# Edits to a minibinder against a Luteitalea zinc-finger protein

The binder covered an exposed β-strand edge and the neighbouring side chains of its target, a transcription factor zinc-finger domain-containing protein from Luteitalea. This surface combines backbone groups available for hydrogen bonding with a mixture of hydrophobic, polar and charged side chains. All structures and binding effects here were computed, not measured, and may be mistaken.

Target sequence: MSATALCPGCGYAMAAVGLTARYGRTVQIDVCDGCGGLWFDDVESQQLTPGATLALLERVTLRPSRAVQGRAPCPRCRQTLFEVHDQQRATRFTYRRCPSGHGRFITAYHFLREKHLVRELTLAEIDEVRARIQQINCVNCGAPIGLADASACGHCGTPVSMVDPQQLRRELATLRLADAENRELDPTLPIRLLEARAATERAWAGMAGERSWIDDLMADDGGIAQAAVRLLGMRAR

Starting binder, 71 residues: GPGDRLLKVREPVREAEGNPNFRITIFLVDPAGNRRPLRSWHLSDRAFLEREAAVWLRREFPDEADAVLAQ

In silico complex, binder last:
């Protein structure tokens, strides 16, 4: 069992969460409630089940309350993590890895980019948002962005971005279908595996509270600018 | 430090399914031969991957970039 891990992004203690991986294995993911960053240990299996992926996706938030620091120490050995630039299905994202192979750290923004769930706002969309909101926190690093004269973060360079509601709807549908098929394809699955899946679902559902950010986003019919105002306008004080 | 050099390593990365991927890692190598990774790119398009690494090298190590890229 790992000791409490300090977030490579903001230095606060992370919460360790066990999630179901393929073939009944459990993987540990550390989640930072301060900056939204995620740490994945480099263990044999990191292939989360569709249900665990749904649970993790619902946990992630694009509203960090603490700035992500430039230096990113490994939570296991304190060595400085190095950047990895990756691309999946034409979507580029970055994360940082430990030189000694202990694992990787990814911001919530880049995690969602890996899932094809975020996009940049156009200047016209930024104009619509600024009519309602003058300042946001950067979705990647938490630094403030004044929308009156900026379209990108001055600290980390990330363009003003949001979750794409259309892409989110498609990804959720795909994951829910895969999760349902996984449960139905093998009625002989060992009881312990079925119980582990149910426990994972209960743990994450309880942590999502009454209504997740996903539920709020999916309920909005007011178009892209209204969805952006809701997501970008809600931040910690 | 003095005597350190840069090393570019490109290698294929095996995937369980889908197209093969490639990885470039830039290492800092001390005079004893110990390697410390500085940055890595993991992409399926080799030409794009080489170009991304080249842009970074020219920006961060302008005096050494051409020699490293010729490796």
């Amino acid at each position: 069992m790992s000791a409490t891990a300090l977030c490579p992004g903001c230095g606060y203690a992370m919460a360790a969460v066990g999630l179901t991986a393929r073939y009944g294995r459990t993987v540990q993911i550390d989640v930072c409630d301060g900056c939204g960053g995620l740490w994945f240990d480099d263990v044999e299996s990191q292939q989360l089940t569709p249900g665990a992926t749904l649970a993790l996706l619902e946990r992630v938030t694009l509203r960090p309350s603490r700035a992500v620091q430039g230096r990113a120490p490994c939570p296991r050995c304190r060595q400085t993590l190095f950047e990895v630039h990756d691309q999946q299905r034409a979507t580029r994202f970055t994360y940082r890895r430990c030189p000694s192979g202990h694992g990787r750290f990814i911001t919530a923004y880049h995690f969602l980019r890996e899932k094809h769930l975020v996009r940049e706002l156009t200047l016209a969309e930024i104009d619509e948002v600024r009519a309602r909101i003058q300042q946001i926190n950067c979705v990647n690093c938490g630094a403030p962005i004044g929308l009156a004269d900026a379209s990108a973060c001055g600290h980390c360079g990330t363009p003003v971005s949001m979750v794409d509601p259309q892409q989110l709807r498609r990804e959720l549908a795909t994951l829910r279908l895969a999760d349902a098929e996984n449960r139905e394809l093998d009625p002989t699955l060992p009881i312990r595996l079925l119980e582990a899946r149910a426990a994972t679902e209960r743990a994450w559902a309880g942590m999502a509270g009454e209504r997740s950010w996903i539920d709020d986003l999916m309920a909005d019919d007011g178009g892209i600018a209204q969805a952006a105002v809701r997501l970008l306008g809600m931040r910690a004080r | 430090g003095p005597g350190d050099r840069l090393l570019k390593v490109r290698e294929p990365v095996r995937e369980a399914e889908g197209n093969p991927n490639f990885r470039i890692t830039i290492f800092l190598v001390d005079p004893a031969g110990n390697r410390r990774p500085l940055r890595s790119w993991h992409l399926s398009d080799r030409a794009f991957l080489e170009r991304e690494a080249a842009v970074w090298l020219r920006r961060e190590f302008p005096d050494e970039a051409d020699a490293v890229l010729a490796q």

In the starting model, the binder's third strand paired with the target strand running from F82 to Q88, while its first helix lay against target R92. Each candidate was made from the best design so far and compared with it.

## 1. E52→K

After E52→K, the binder was predicted to hold the target more loosely than the starting design did. In the binder's first helix, E52 had formed a salt bridge with target R92. The lysine variant could not be placed reliably on the target, plausibly because an attraction had become a repulsion between positive charges. E52 was kept.

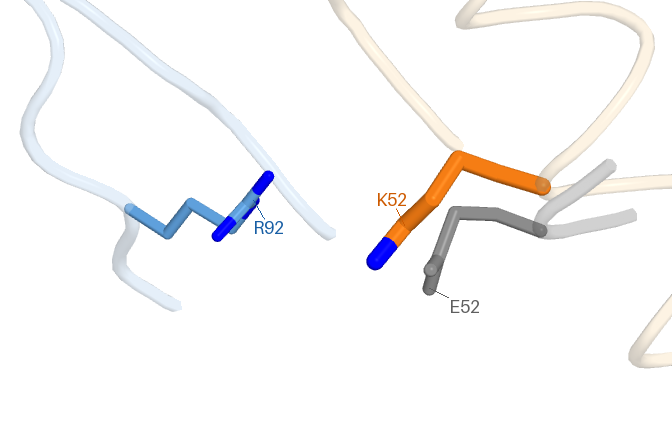
E52→K beside target R92, with the old side chain in gray, the new one in orange and the target residue in blue. Here and below, any dashes link polar atoms that lie close in one sampled model; the discussion ignores those that don't recur across predictions.

## 2. P37→Y

The P37→Y candidate was classed as reducing predicted affinity. P37, in the binder's third strand, had rested against target F82 and P99, and with tyrosine the binding arrangement became uncertain. The compact proline ring may suit this hydrophobic patch better than a large aromatic group does. The edit was dropped.

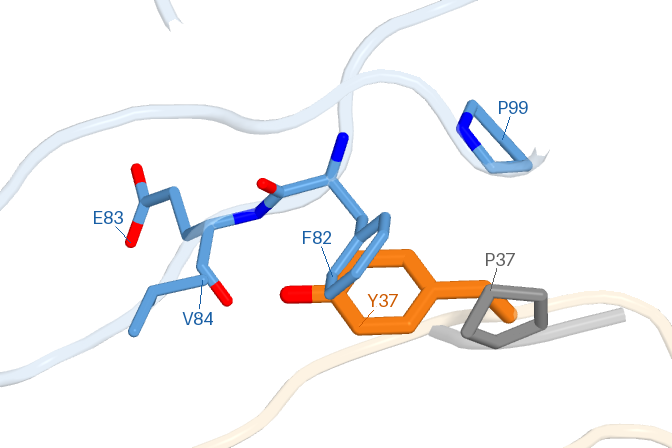
P37→Y laid onto the earlier design's pose, with target F82, E83, V84 and P99.

## 3. R39→K

Given R39→K, predicted binding dropped. Binder R39, on the pairing strand, had lain against target E83 and H85, forming a salt bridge with the first and a hydrogen bond with the second. Lysine preserves the charge, yet it yielded no dependable model of the complex, so the cause of the loss remained unclear. Arginine stayed.

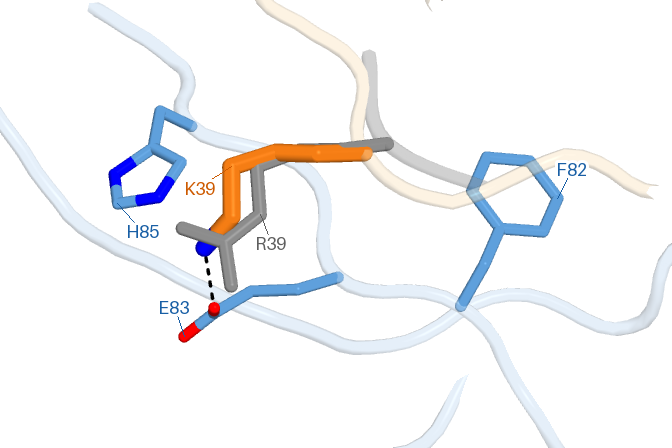
R39→K with target F82, E83 and H85.

## 4. H42→N

Introduced into the binder, H42→N was a predicted improvement for binding. H42 had made backbone hydrogen bonds with target H85 and Q87 and leaned on D86. Asparagine preserved all of this and added a hydrogen bond to D86. Its small amide is a good donor to a carboxylate, which may have contributed. This candidate became the best design so far.

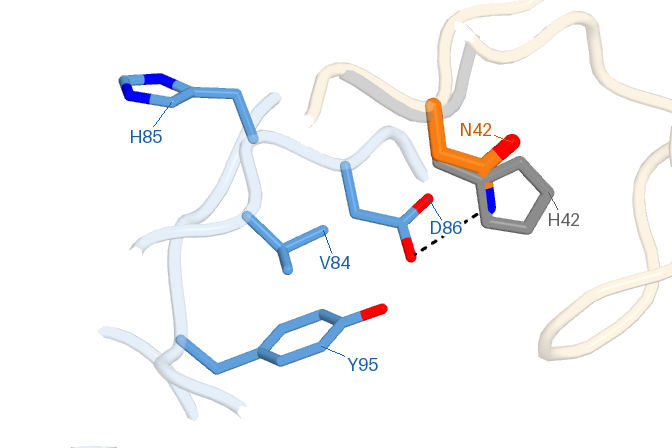
H42→N with target V84, H85, D86 and Y95.

## 5. S44→P

The edit S44→P was made, and the computed outcome was better binding. In the loop after the binder's pairing strand, serine had hydrogen-bonded to target Q87, whereas proline sat against that residue. Elsewhere, binder F48 eased away from target R92, and binder E15 came near the similarly negative target D86. Proline restricts the backbone and may have steadied the end of the strand. The edit was carried forward with N42.

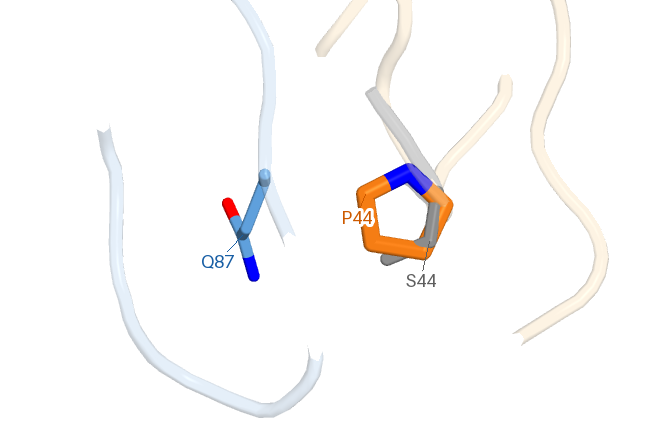
S44→P beside target Q87.

## 6. G18→E

Following G18→E, the modelled complex showed essentially unchanged binding. Neither residue at this position in the binder's second strand made a lasting contact with the target, which probably explains the indifference. Binder E15 no longer sat near target D86, to no evident benefit. Glycine was retained.

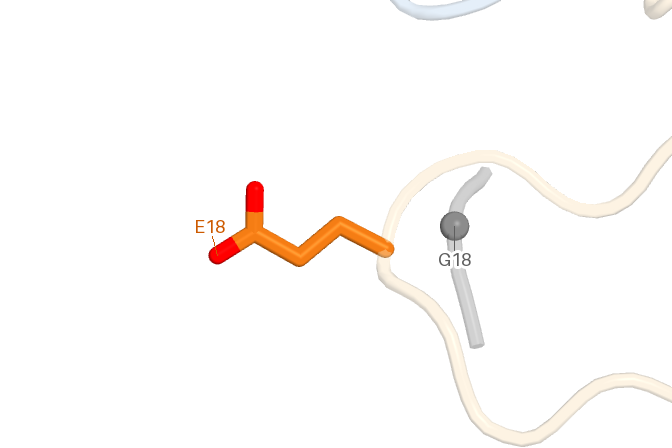
G18→E with the old binder laid onto the new pose and no target residue near enough to draw.

## 7. P37→W

After P37→W, the binder was predicted to hold on far more loosely than the best design so far. Proline's fit against target F82 and P99 gave way to a complex with no trustworthy arrangement. Together with the tyrosine result, this suggested that the site has little room for a bulky ring. P37 stayed.

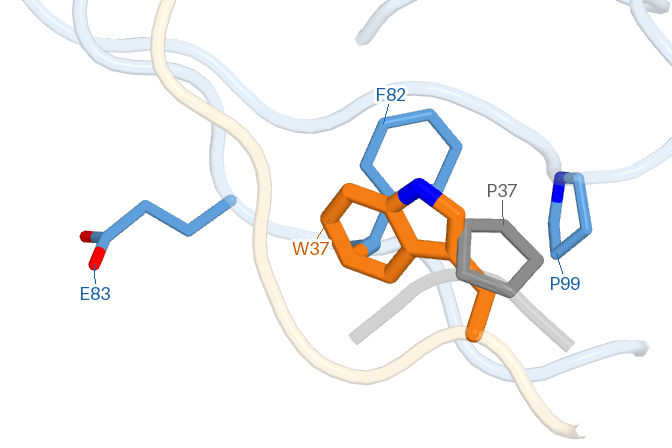
P37→W with target F82, E83 and P99.

## 8. E17→D

The E17→D candidate was classed as neutral for predicted affinity. From a binder loop, E17 had formed a salt bridge with target R22 and touched target Q47, both outside the paired strand. The shorter aspartate held no consistent contact, so those peripheral interactions seemed to contribute little. The edit was not adopted.

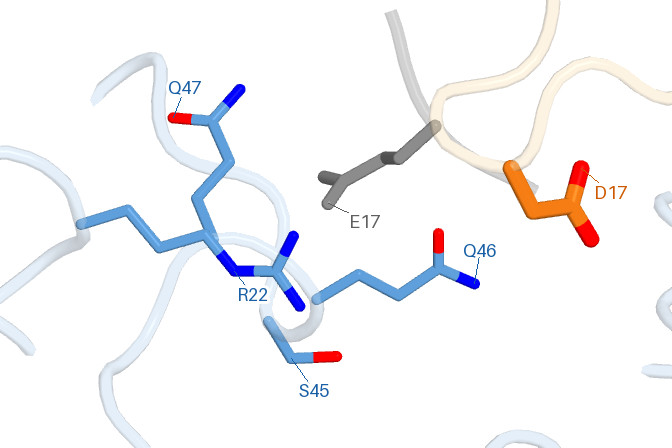
E17→D with target R22, S45, Q46 and Q47.

## 9. R39→E

Given R39→E, predicted binding stayed level. The salt bridge with target E83 was replaced by a close approach of negative charges, but glutamate still lay against target H85 and hydrogen-bonded to it. Since charge reversal was tolerated and lysine was not, positive charge did not appear to be what mattered here. R39 was retained.

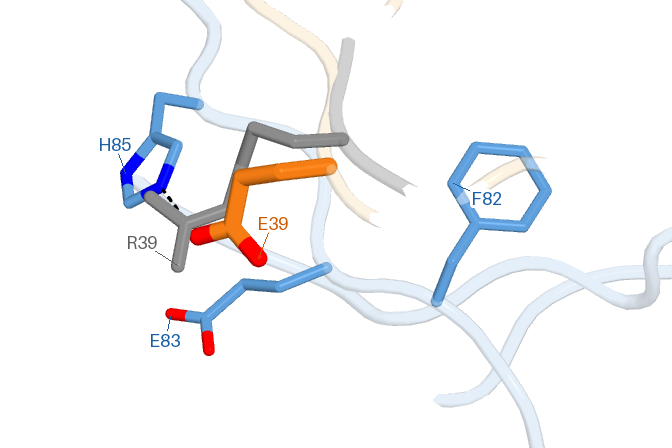
R39→E with target F82, E83 and H85.

## 10. N42→Y

Introduced into the binder, N42→Y was neutral for computed binding. Tyrosine kept the backbone hydrogen bond with target H85 but lost the one with Q87, along with asparagine's contacts to D86. Binder L43 settled against D86 instead, perhaps compensating. A hydrogen bond to D86 was thus apparently dispensable, though asparagine remained in the design.

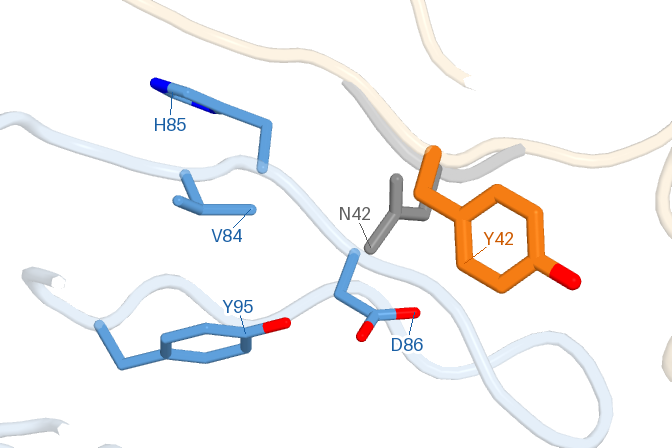
N42→Y with target V84, H85, D86 and Y95.

## 11. L38→H

The edit L38→H was made, and the predicted outcome was no real change in binding. Although it lay in the binder's pairing strand, leucine had only grazed target F82 and E83, and histidine did the same. A new hydrogen bond from binder R36 to target Q79 brought no clear advantage, and leucine was kept.

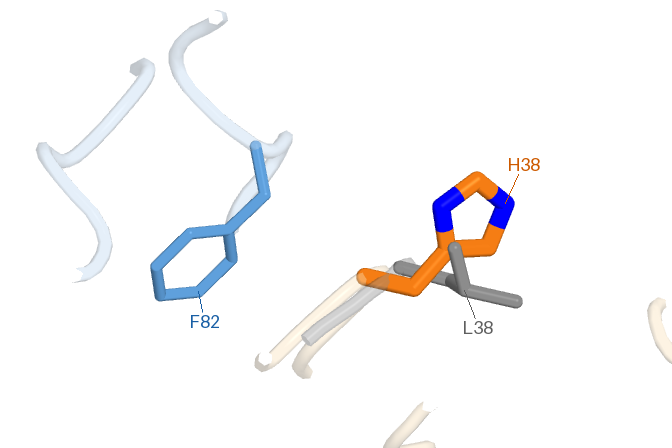
L38→H beside target F82.

## 12. L43→Q

Following L43→Q, the modelled complex showed impaired binding. In the best design so far, L43 reached from the pairing strand to lie against target R92. Glutamine only brushed that residue and target H85, D86 and Q87. Binder F48 regained contact with R92, but binder E52 lost its salbridge to it. Leucine's nonpolar surface may help hold the arginine in place for E52. The edit was dropped.

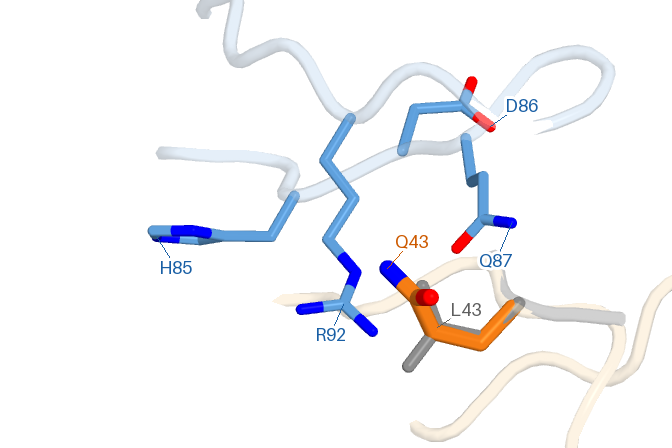
L43→Q with target H85, D86, Q87 and R92.

## 13. P37→I and F48→D

After P37→I and F48→D, the binder was expected to hold the target more loosely than the best design so far. Isoleucine kept proline's contact with target F82 but not with P99. In the binder's helix, position 48 only skimmed target R92 before and after. The loss fitted the earlier results at position 37, but removing an aromatic residue could also have disturbed the binder's own packing. Neither edit could be blamed alone, and neither was kept.

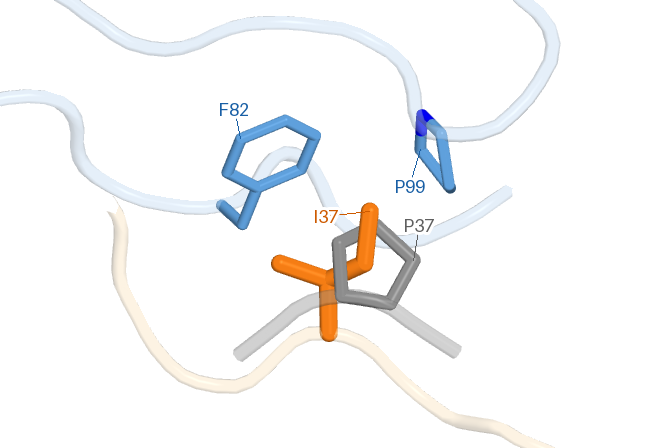
P37→I with target F82 and P99.

## 14. N19→R and R39→F

The candidate combining N19→R and R39→F was classed as neutral for predicted affinity. In the binder's second strand, N19 had lightly touched target Q88, and arginine found no stable partner. F39 gave up the salt bridge and hydrogen bond but still covered target E83 and H85. Packing on H85, shared by arginine, glutamate and phenylalanine, may be enough at position 39, although the paired edits could have masked each other. Both were left out.

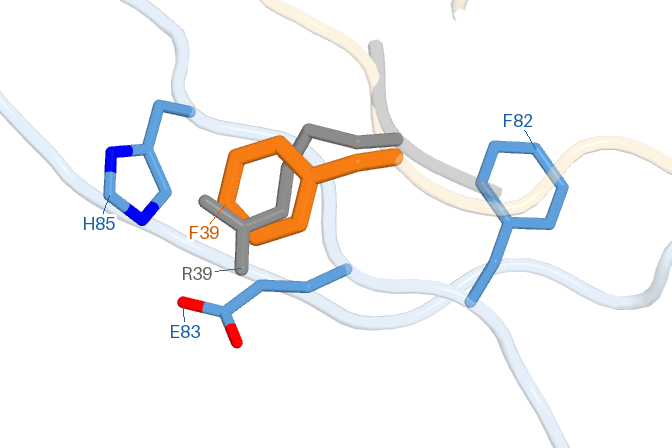
R39→F with target F82, E83 and H85.

## 15. W41→H

Given W41→H, predicted binding dropped sharply. W41, in the middle of the binder's pairing strand, had pressed against target H85, which the smaller histidine scarcely reached. The broad indole ring probably supplied important buried surface, and it may also have supported the binder's fold. Tryptophan stayed.

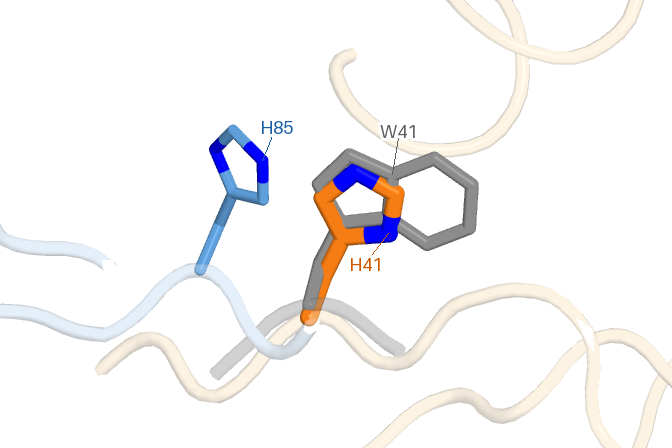
W41→H beside target H85.

## 16. E15→D and S40→Q

Introduced together, E15→D and S40→Q were a predicted improvement for binding. In the binder's first strand, E15 had sat near the negative target D86, whereas D15 merely brushed target Q88. Q40 preserved serine's packing against target F82 and V84 and its backbone hydrogen bonds with E83 and H85, and the longer residue added a hydrogen bond to target R97. Binder E17 also gained a hydrogen bond to target Q88 and a salt bridge with R89.

The new polar contacts were a plausible source of the gain, since separating E15 from D86 had not accompanied an improvement in earlier candidates. Neither edit was tested alone, however, so the credit could not be divided. This candidate became the best design so far.

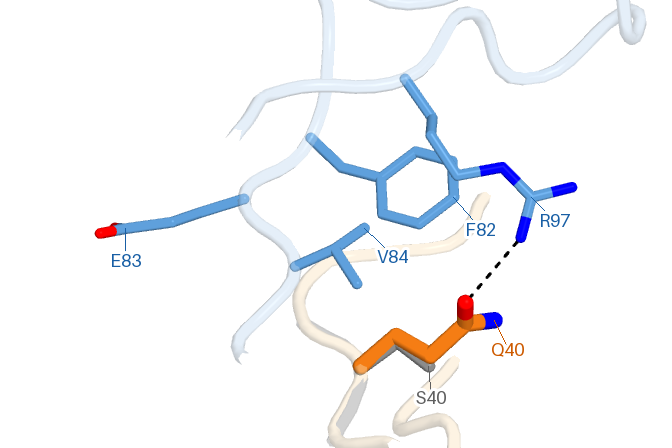
S40→Q with target F82, E83, V84 and R97.

## 17. N42→H

The edit N42→H restored the starting residue, and the computed outcome was a decline in binding. Histidine kept the backbone hydrogen bond with target H85 and still touched D86, but it lost the hydrogen bond to D86 and the backbone pairing with Q87. Binder L43 moved against D86. The result agreed with candidate 4, but tyrosine had lost the same bonds without penalty, so the contacts did not fully explain it. N42 was kept.

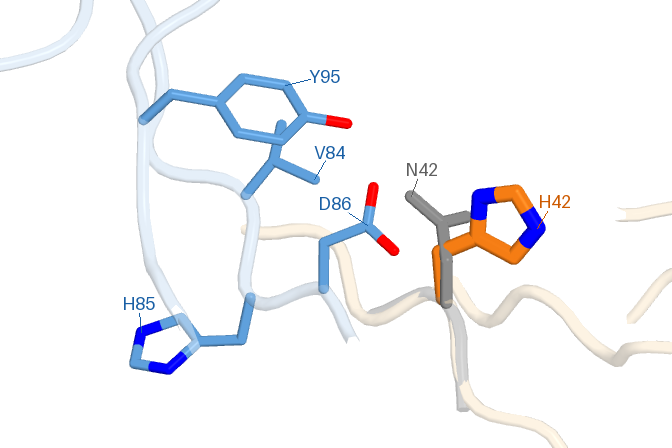
N42→H with target V84, H85, D86 and Y95.

## The final design

Candidate 16 was the best overall, carrying E15→D, S40→Q, H42→N and S44→P. Its predicted binding was far better than that of the starting design, and its interface was modelled with confidence.

Final sequence: GPGDRLLKVREPVRDAEGNPNFRITIFLVDPAGNRRPLRQWNLPDRAFLEREAAVWLRREFPDEADAVLAQ

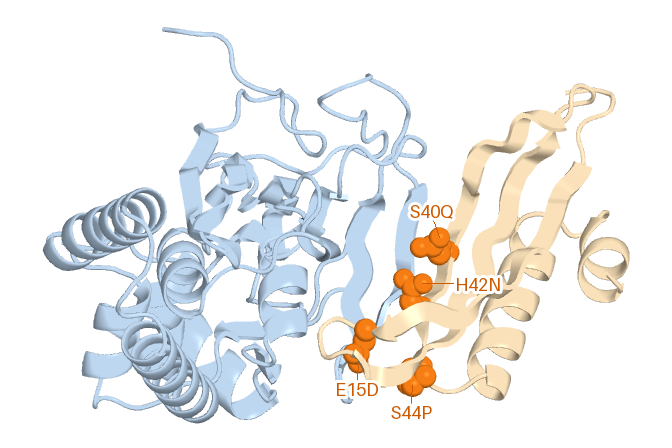
The whole final complex, with the target in pale blue, the binder in pale orange and the side chains that differ from the start as orange spheres.

## What this target wants from a binder

The predictions favored a binder strand whose backbone, at positions 40 and 42, paired with target E83, H85 and Q87. Around it they favored compact proline at 37 against target F82 and P99, broad tryptophan at 41 against H85, and proline at 44 against Q87. Target R92 was best served by nonpolar leucine at 43 together with acidic glutamate at 52.

At binder position 42, asparagine beside target D86 was preferred to histidine, with tyrosine about as good. Glutamine at 40, reaching target R97, was favored in combination with aspartate at 15. Position 39 accepted varied side chains that stayed against target H85, and positions 17, 18 and 38 tolerated the edits tried.

The predictions argued most strongly against tryptophan at 37 and against shrinking W41 to histidine. They also disfavored tyrosine at 37, isoleucine at 37 combined with aspartate at 48, polar glutamine at 43, and lysine at either 39 or 52.